Q: The target is a bacterial toxin 28 domain-containing protein: MKAANKIKYIESLLTPAQKKSIKRIDNNIQDHLTDGDFSGTKRDLEGNPVPKKGQPGKYWNHLDEMLNTYQSLNNSTRSIENSLTNPNLDKKVRVYLESKLKEANLQINKIEDLFDDYGGIQNWIKK

The starting minibinder is: SFAFLKGMSQRDLNLVIQFILAREFLQALGGPSVEAALEVVRFRQAQREASRRARGDDDYRDRHR

Predicted structure:
Amino acid sequence: MKAANKIKYIESLLTPAQKKSIKRIDNNIQDHLTDGDFSGTKRDLEGNPVPKKGQPGKYWNHLDEMLNTYQSLNNSTRSIENSLTNPNLDKKVRVYLESKLKEANLQINKIEDLFDDYGGIQNWIKK
Amino acid sequence: SFAFLKGMSQRDLNLVIQFILAREFLQALGGPSVEAALEVVRFRQAQREASRRARGDDDYRDRHR
């Protein structure tokens, strides 16, 4: 059996909430954790934001977007962790969710590492 | 650990991570292979690209150039 068919079957067993959390993780990784997101955030942390093309005196706020991405990933991992507390969870769904959780946690760690030289990410999170 | 991957783009790092996790995932389901792991990575990339096109994310590229 092709591996893609196994994935499609397992994905058919996911609840809407599980699908939403997985989609959010995937979208954050693809769209919000690129080289430009990391370098732009580093520039903001150093007081040198990226100017908006064609808009004098206006700047991108990569830092704010990175902090939003960080919170979104943590929310998604908490939702997946809650799903994993169900003892009746299908075994293949459990393995799938655990794999996605590892992927998200690796991304969370990459974001945290970015802030280590700037006092740690908790100093930048809004109250 | 990503220390040995220093200097790689985030896209390439994410692909390596996805490949490692696909092999681990397939091992839990009873049969990893390089070909099966590549199939999982390609399948998930296609899903993400389809989702991105549905969202209409053309503005995103200008932010980072």

A: All structures and changes in binding described here are predictions, not measurements.

Q: What does Arg48His do to the starting binder?

A: Predicted binding is about the same. Arg48 forms salt bridges with target Asp26 and Glu103 but sits near the like-charged Lys100. Histidine instead rests against target Asn27 and Gln30 and hydrogen-bonds to Asp31, apparently an even trade. The starting design remains the template, meaning the best design so far, on which each step is made.

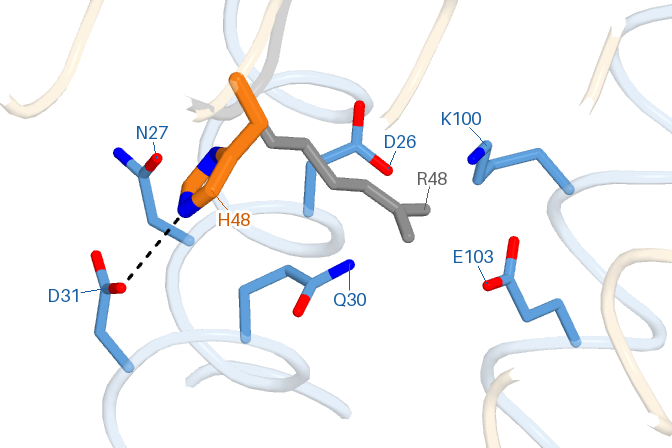
Arg48His, with the old side chain in gray, the new one in orange and target residues, including Asp26, Asp31 and Glu103, in blue. In every panel, a dashed line is a polar contact in that particular model; a bond that most other predictions lack is treated as absent in the text.

Q: What about Asn14Leu?

A: It is predicted to weaken binding and is dropped. Asn14, on the binder's first helix, hydrogen-bonds to target Gln107 and Lys110, which a leucine side chain cannot do. That may explain the loss, but the variant cannot be placed reliably on the target, so its contacts are unknown.

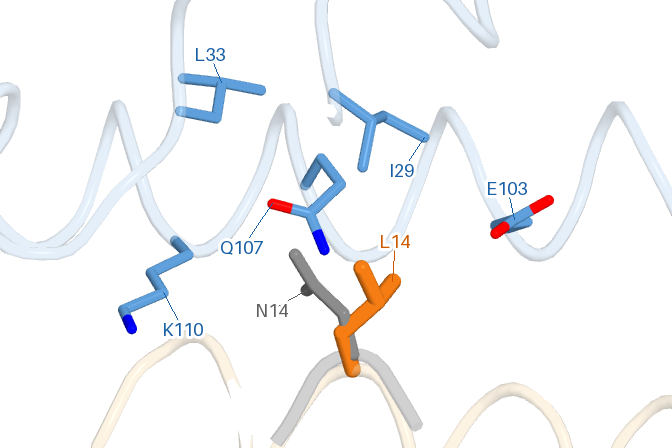
Asn14Leu near target Gln107 and Lys110.

Q: How does Ser9His/Arg44Leu fare?

A: The pair is computed to be neutral, so the template stands. Just before the first helix, Ser9 only grazes target Asp35, whereas histidine lies against it and forms a hydrogen bond. On the second helix, Leu44 removes a positive charge near target Lys100 but makes little contact itself. Hydrogen bonds from binder Asn14 and Tyr60 are lost, perhaps offsetting any gain.

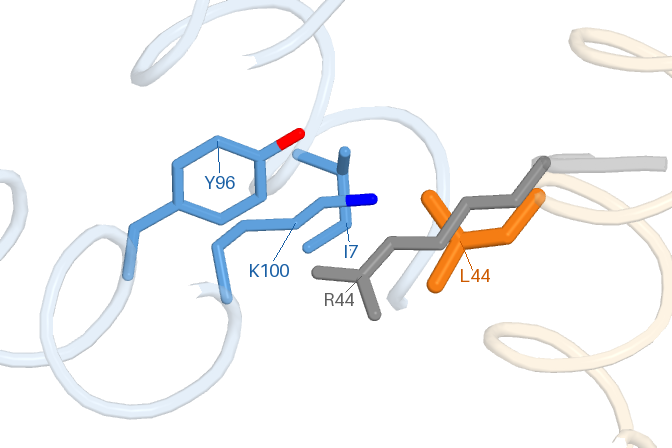
Arg44Leu with target Ile7, Tyr96 and Lys100.

Q: And Arg63Ile, on the third helix?

A: Predicted binding hardly moves, and the substitution is not kept. Arg63 touches target Trp60 and pairs with target Glu65, while isoleucine finds no lasting partner. Those arginine contacts seem to contribute little.

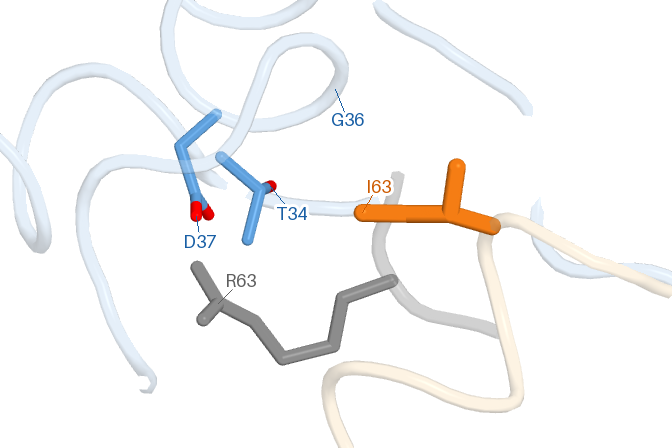
Arg63Ile near target Thr34, Gly36 and Asp37, with the old binder overlaid on the new pose.

Q: What happens with Arg11Pro?

A: It is predicted to strengthen binding, and this variant becomes the template. Arg11 has no stable contact and proline only brushes target Asp35, so direct contact explains little. Nearby, however, binder Gln10 gains hydrogen bonds to target Gln107 and the Leu33 backbone, and the backbone of binder Met8 bonds to target Lys110. Proline often suits the first turn of a helix and may steady this segment.

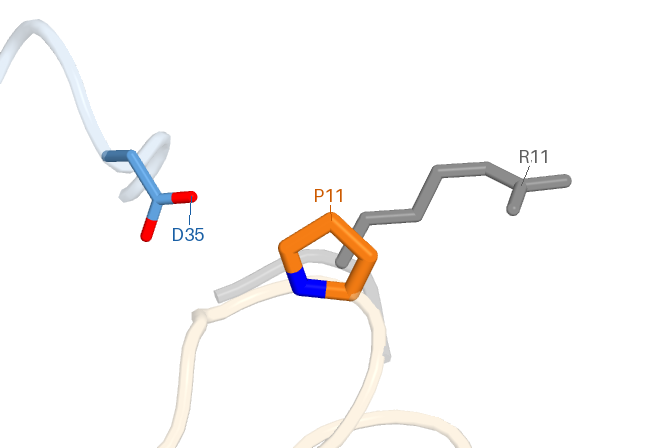
Arg11Pro beside target Asp35.

Q: What comes of Gly31Met/Phe43Tyr?

A: The predicted effect is large and positive, and both substitutions join the template. In the loop after the first helix, Met31 reaches target Lys6, where glycine has no steady contact. On the second helix, Tyr43 keeps phenylalanine's packing against target Ala4, Ile7 and Lys8, while its hydroxyl allows a hydrogen bond to Glu11. Binder Arg44 also gains bonds to target Glu11 and Tyr96, and binder Glu39 to the target Lys2 backbone. The step does not separate the two substitutions' contributions.

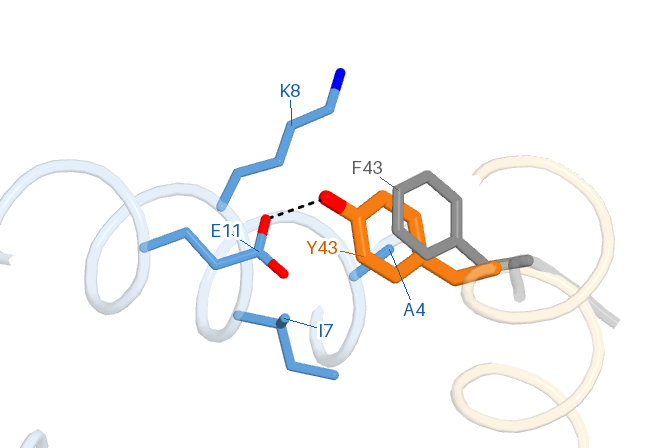
Phe43Tyr with target Ala4, Ile7, Lys8 and Glu11.

Q: How does Leu21Gln compare with that template?

A: It is computed to be strongly unfavorable, so leucine stays. From the first helix, Leu21 lies against target Lys102 and Glu103, while glutamine keeps only Glu103. Binder Gln10 loses contacts too. Although both target residues are charged, their side chains have hydrocarbon stems, which leucine probably covers better than a polar amide does.

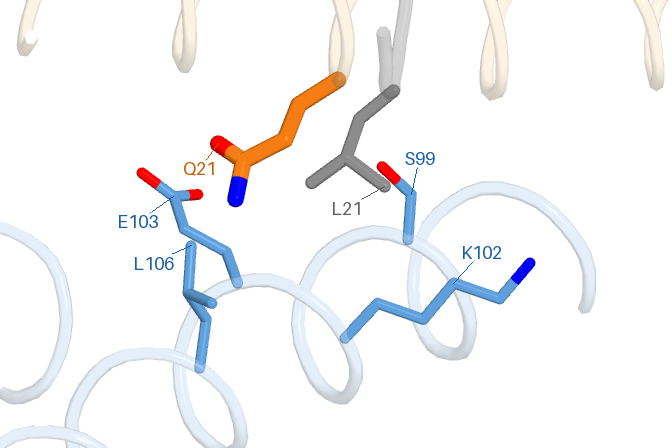
Leu21Gln among target Ser99, Lys102, Glu103 and Leu106.

Q: And Leu21Tyr/Arg44Ile?

A: The predicted effect is negative, and the pair is set aside. Tyr21 retains leucine's partners and adds target Leu106. Ile44, however, gives up arginine's salt bridge to target Glu11 and hydrogen bond to Tyr96, and binder Gln47 loses its bond to Glu11. The earlier Leu44 variant is neutral, but its template lacks those arginine bonds. Their loss, the bulk of tyrosine, or both could be responsible.

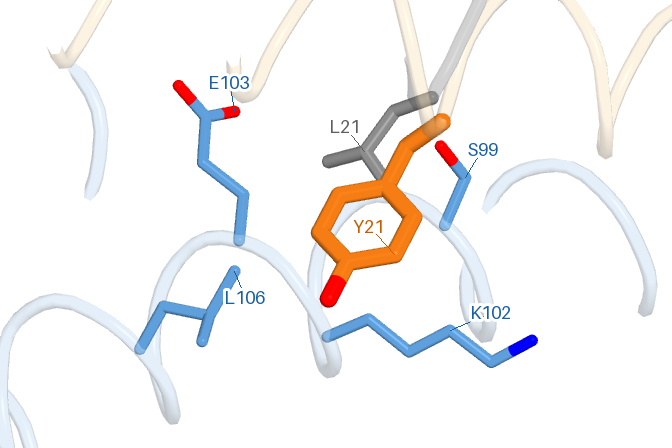
Leu21Tyr among target Ser99, Lys102, Glu103 and Leu106.

Q: What does Gln10Ala/Arg65Glu do?

A: It leaves predicted binding about level, and the template is unchanged. Ala10 retains contact with target Thr34 and a backbone hydrogen bond to Asp35, but loses glutamine's bonds to target Leu33, Gln107 and Lys110. At the binder's C-terminus, Glu65 gives up arginine's salt bridge to target Asp37. The contacts do not explain why these losses cost so little.

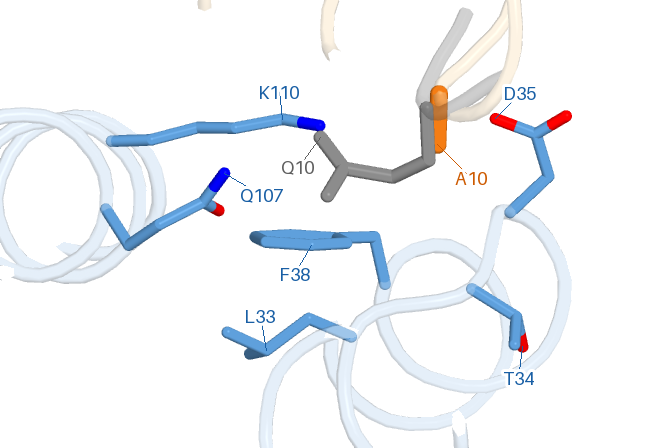
Gln10Ala with target Leu33, Thr34, Asp35, Phe38, Gln107 and Lys110.

Q: What is the result of Lys6Val/Glu39Trp?

A: This pair is predicted to weaken binding greatly and is discarded. In the template, binder Lys6 touches target Asp113, and Glu39, on the second helix, hydrogen-bonds to the backbone of target Lys2, Ala3 and Ala4. A carboxylate suits the exposed backbone amides where a helix begins, and tryptophan cannot accept those bonds. That is a plausible cause, but the variant has no reliable modelled placement, and Val6 may share the blame.

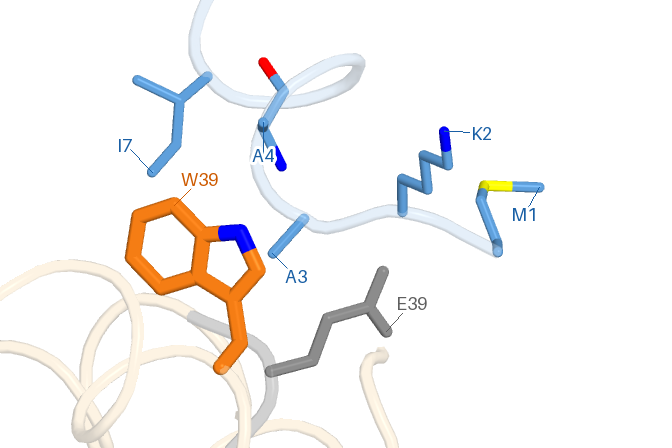
Glu39Trp near target Met1, Lys2, Ala3, Ala4 and Ile7.

Q: What about Glu39Leu alone?

A: It is computed to be unfavorable, so glutamate is retained. Leucine makes only glancing contact with target Met1, and the backbone hydrogen bonds disappear. This step isolates position 39 and supports the inference that capping the target helix matters.

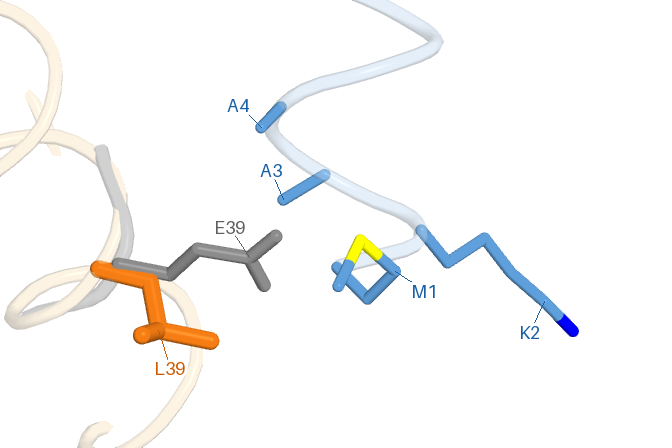
Glu39Leu near target Met1, Lys2, Ala3 and Ala4.

Q: How does Leu13Gln turn out?

A: The predicted effect is positive, and Gln13 enters the template. On the first helix, leucine simply rests against target Lys110, whereas glutamine hydrogen-bonds to it. Binder Asn14 also regains its bond to that lysine, although binder Met8 loses its own and Gln10 lets go of target Leu33. Amide side chains may suit the lysine's charged tip better than a hydrocarbon does.

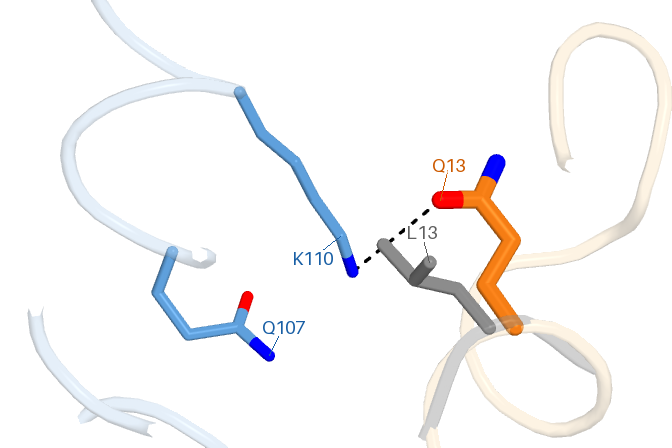
Leu13Gln with target Gln107 and Lys110.

Q: And Leu29Phe?

A: Computed binding is essentially unchanged, so leucine remains. At the end of the first helix, Leu29 contacts target Lys92 and Val95. The larger ring also reaches target Lys6 and Ile10, but the broader contact brings no evident benefit.

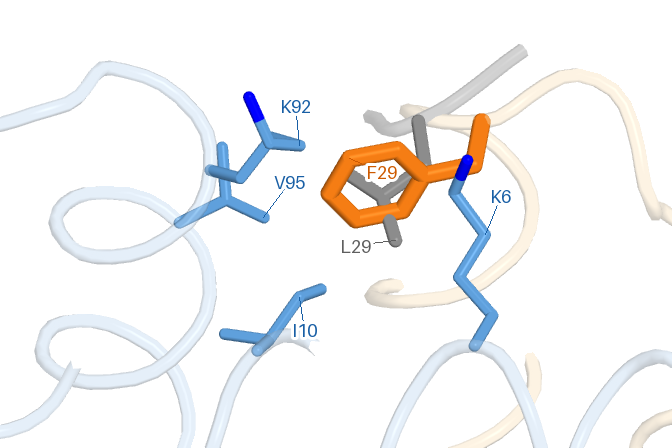
Leu29Phe among target Lys6, Ile10, Lys92 and Val95.

Q: What does Arg65Ile change?

A: Its predicted effect is neutral, and it is not carried forward. In this template, neither side chain at the binder's C-terminus holds a steady contact with the target, which fits the outcome.

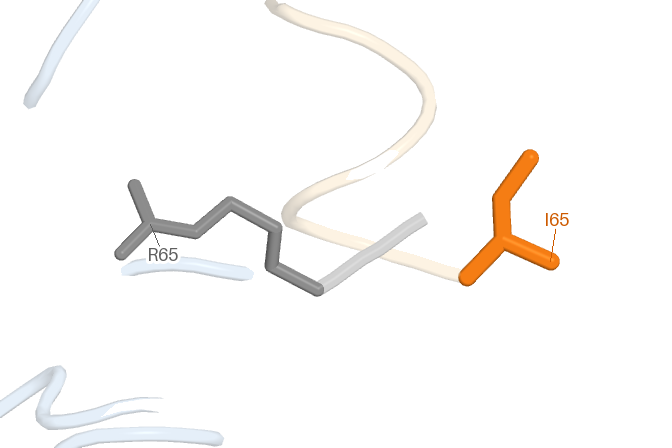
Arg65Ile, with the old binder overlaid on the new pose and no target residue close enough to draw.

Q: How about Phe2Trp?

A: It is predicted neither to strengthen nor to weaken binding appreciably, and Phe2 stays. Either ring, on the binder's N-terminal loop, lies against target Leu106, and the bigger one finds no additional partner.

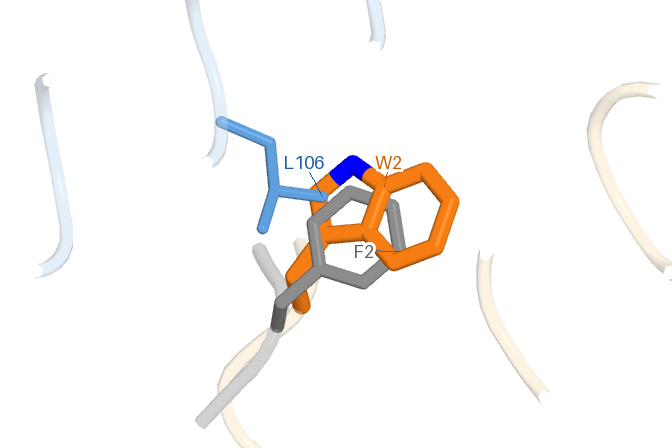
Phe2Trp beside target Leu106.

Q: What happens with Met31Leu/Arg48Met?

A: The pair is computed to make little difference, and the template holds. Leu31 touches target Lys6 as methionine does. Met48 loses the salt bridges to target Asp26 and Glu103, but avoids the like charge of Lys100 and meets Gln30 through packing and a backbone hydrogen bond. As with histidine here, gains and losses may cancel.

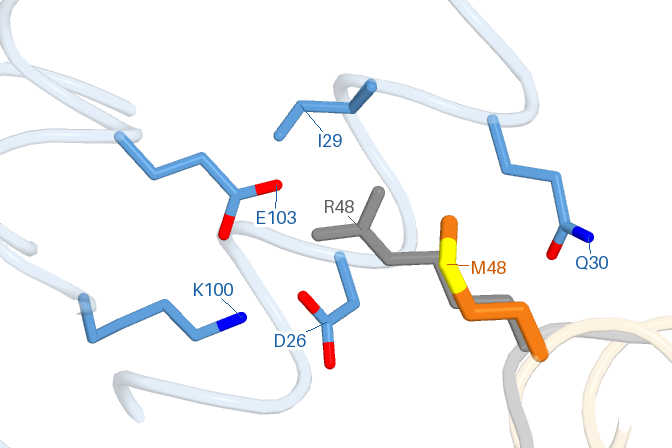
Arg48Met with target Asp26, Ile29, Gln30, Lys100 and Glu103.

Q: Which design is best overall?

A: The one carrying Arg11Pro/Leu13Gln/Gly31Met/Phe43Tyr, which is predicted to bind far better than the start and has a confidently modelled interface.

Its sequence is: SFAFLKGMSQPDQNLVIQFILAREFLQALGMPSVEAALEVVRYRQAQREASRRARGDDDYRDRHR

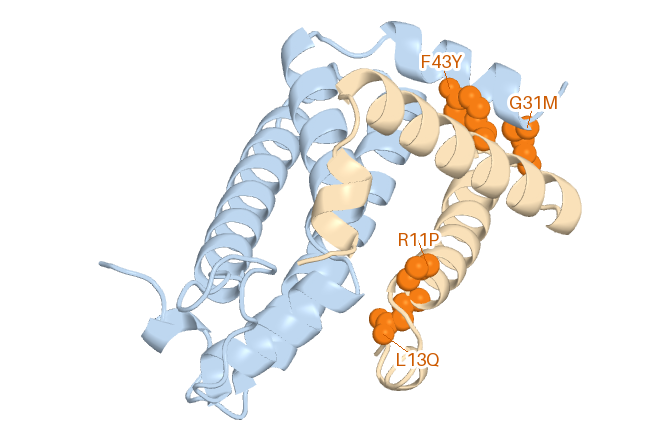
The whole final complex, with the target in pale blue, the binder in pale orange and side chains that differ from the start as orange spheres.

Q: What does this target want from a binder?

A: The predictions favor a first helix that begins with polar contacts and continues with hydrophobic ones. That means proline at binder position 11, amides at 13 and 14 to meet target Lys110 and Gln107, and leucine at 21 against target Lys102 and Glu103. Binder Ile17, Phe25, Ala28 and Val40 add nonpolar packing, and Glu24 pairs with target Lys102, though no step tests these positions.

On the second helix, they favor glutamate at 39 for the backbone at the start of the target's first helix. Tyrosine at 43, bonding to target Glu11, is favored in combination with methionine at loop position 31, where leucine also appears acceptable.

They argue against leucine in place of binder Asn14 or Glu39, glutamine in place of Leu21, and the pairs Leu21Tyr/Arg44Ile and Lys6Val/Glu39Trp. Larger side chains at binder positions 2 and 29, and the substitutions tried at 48, 63 and 65, offer no predicted gain.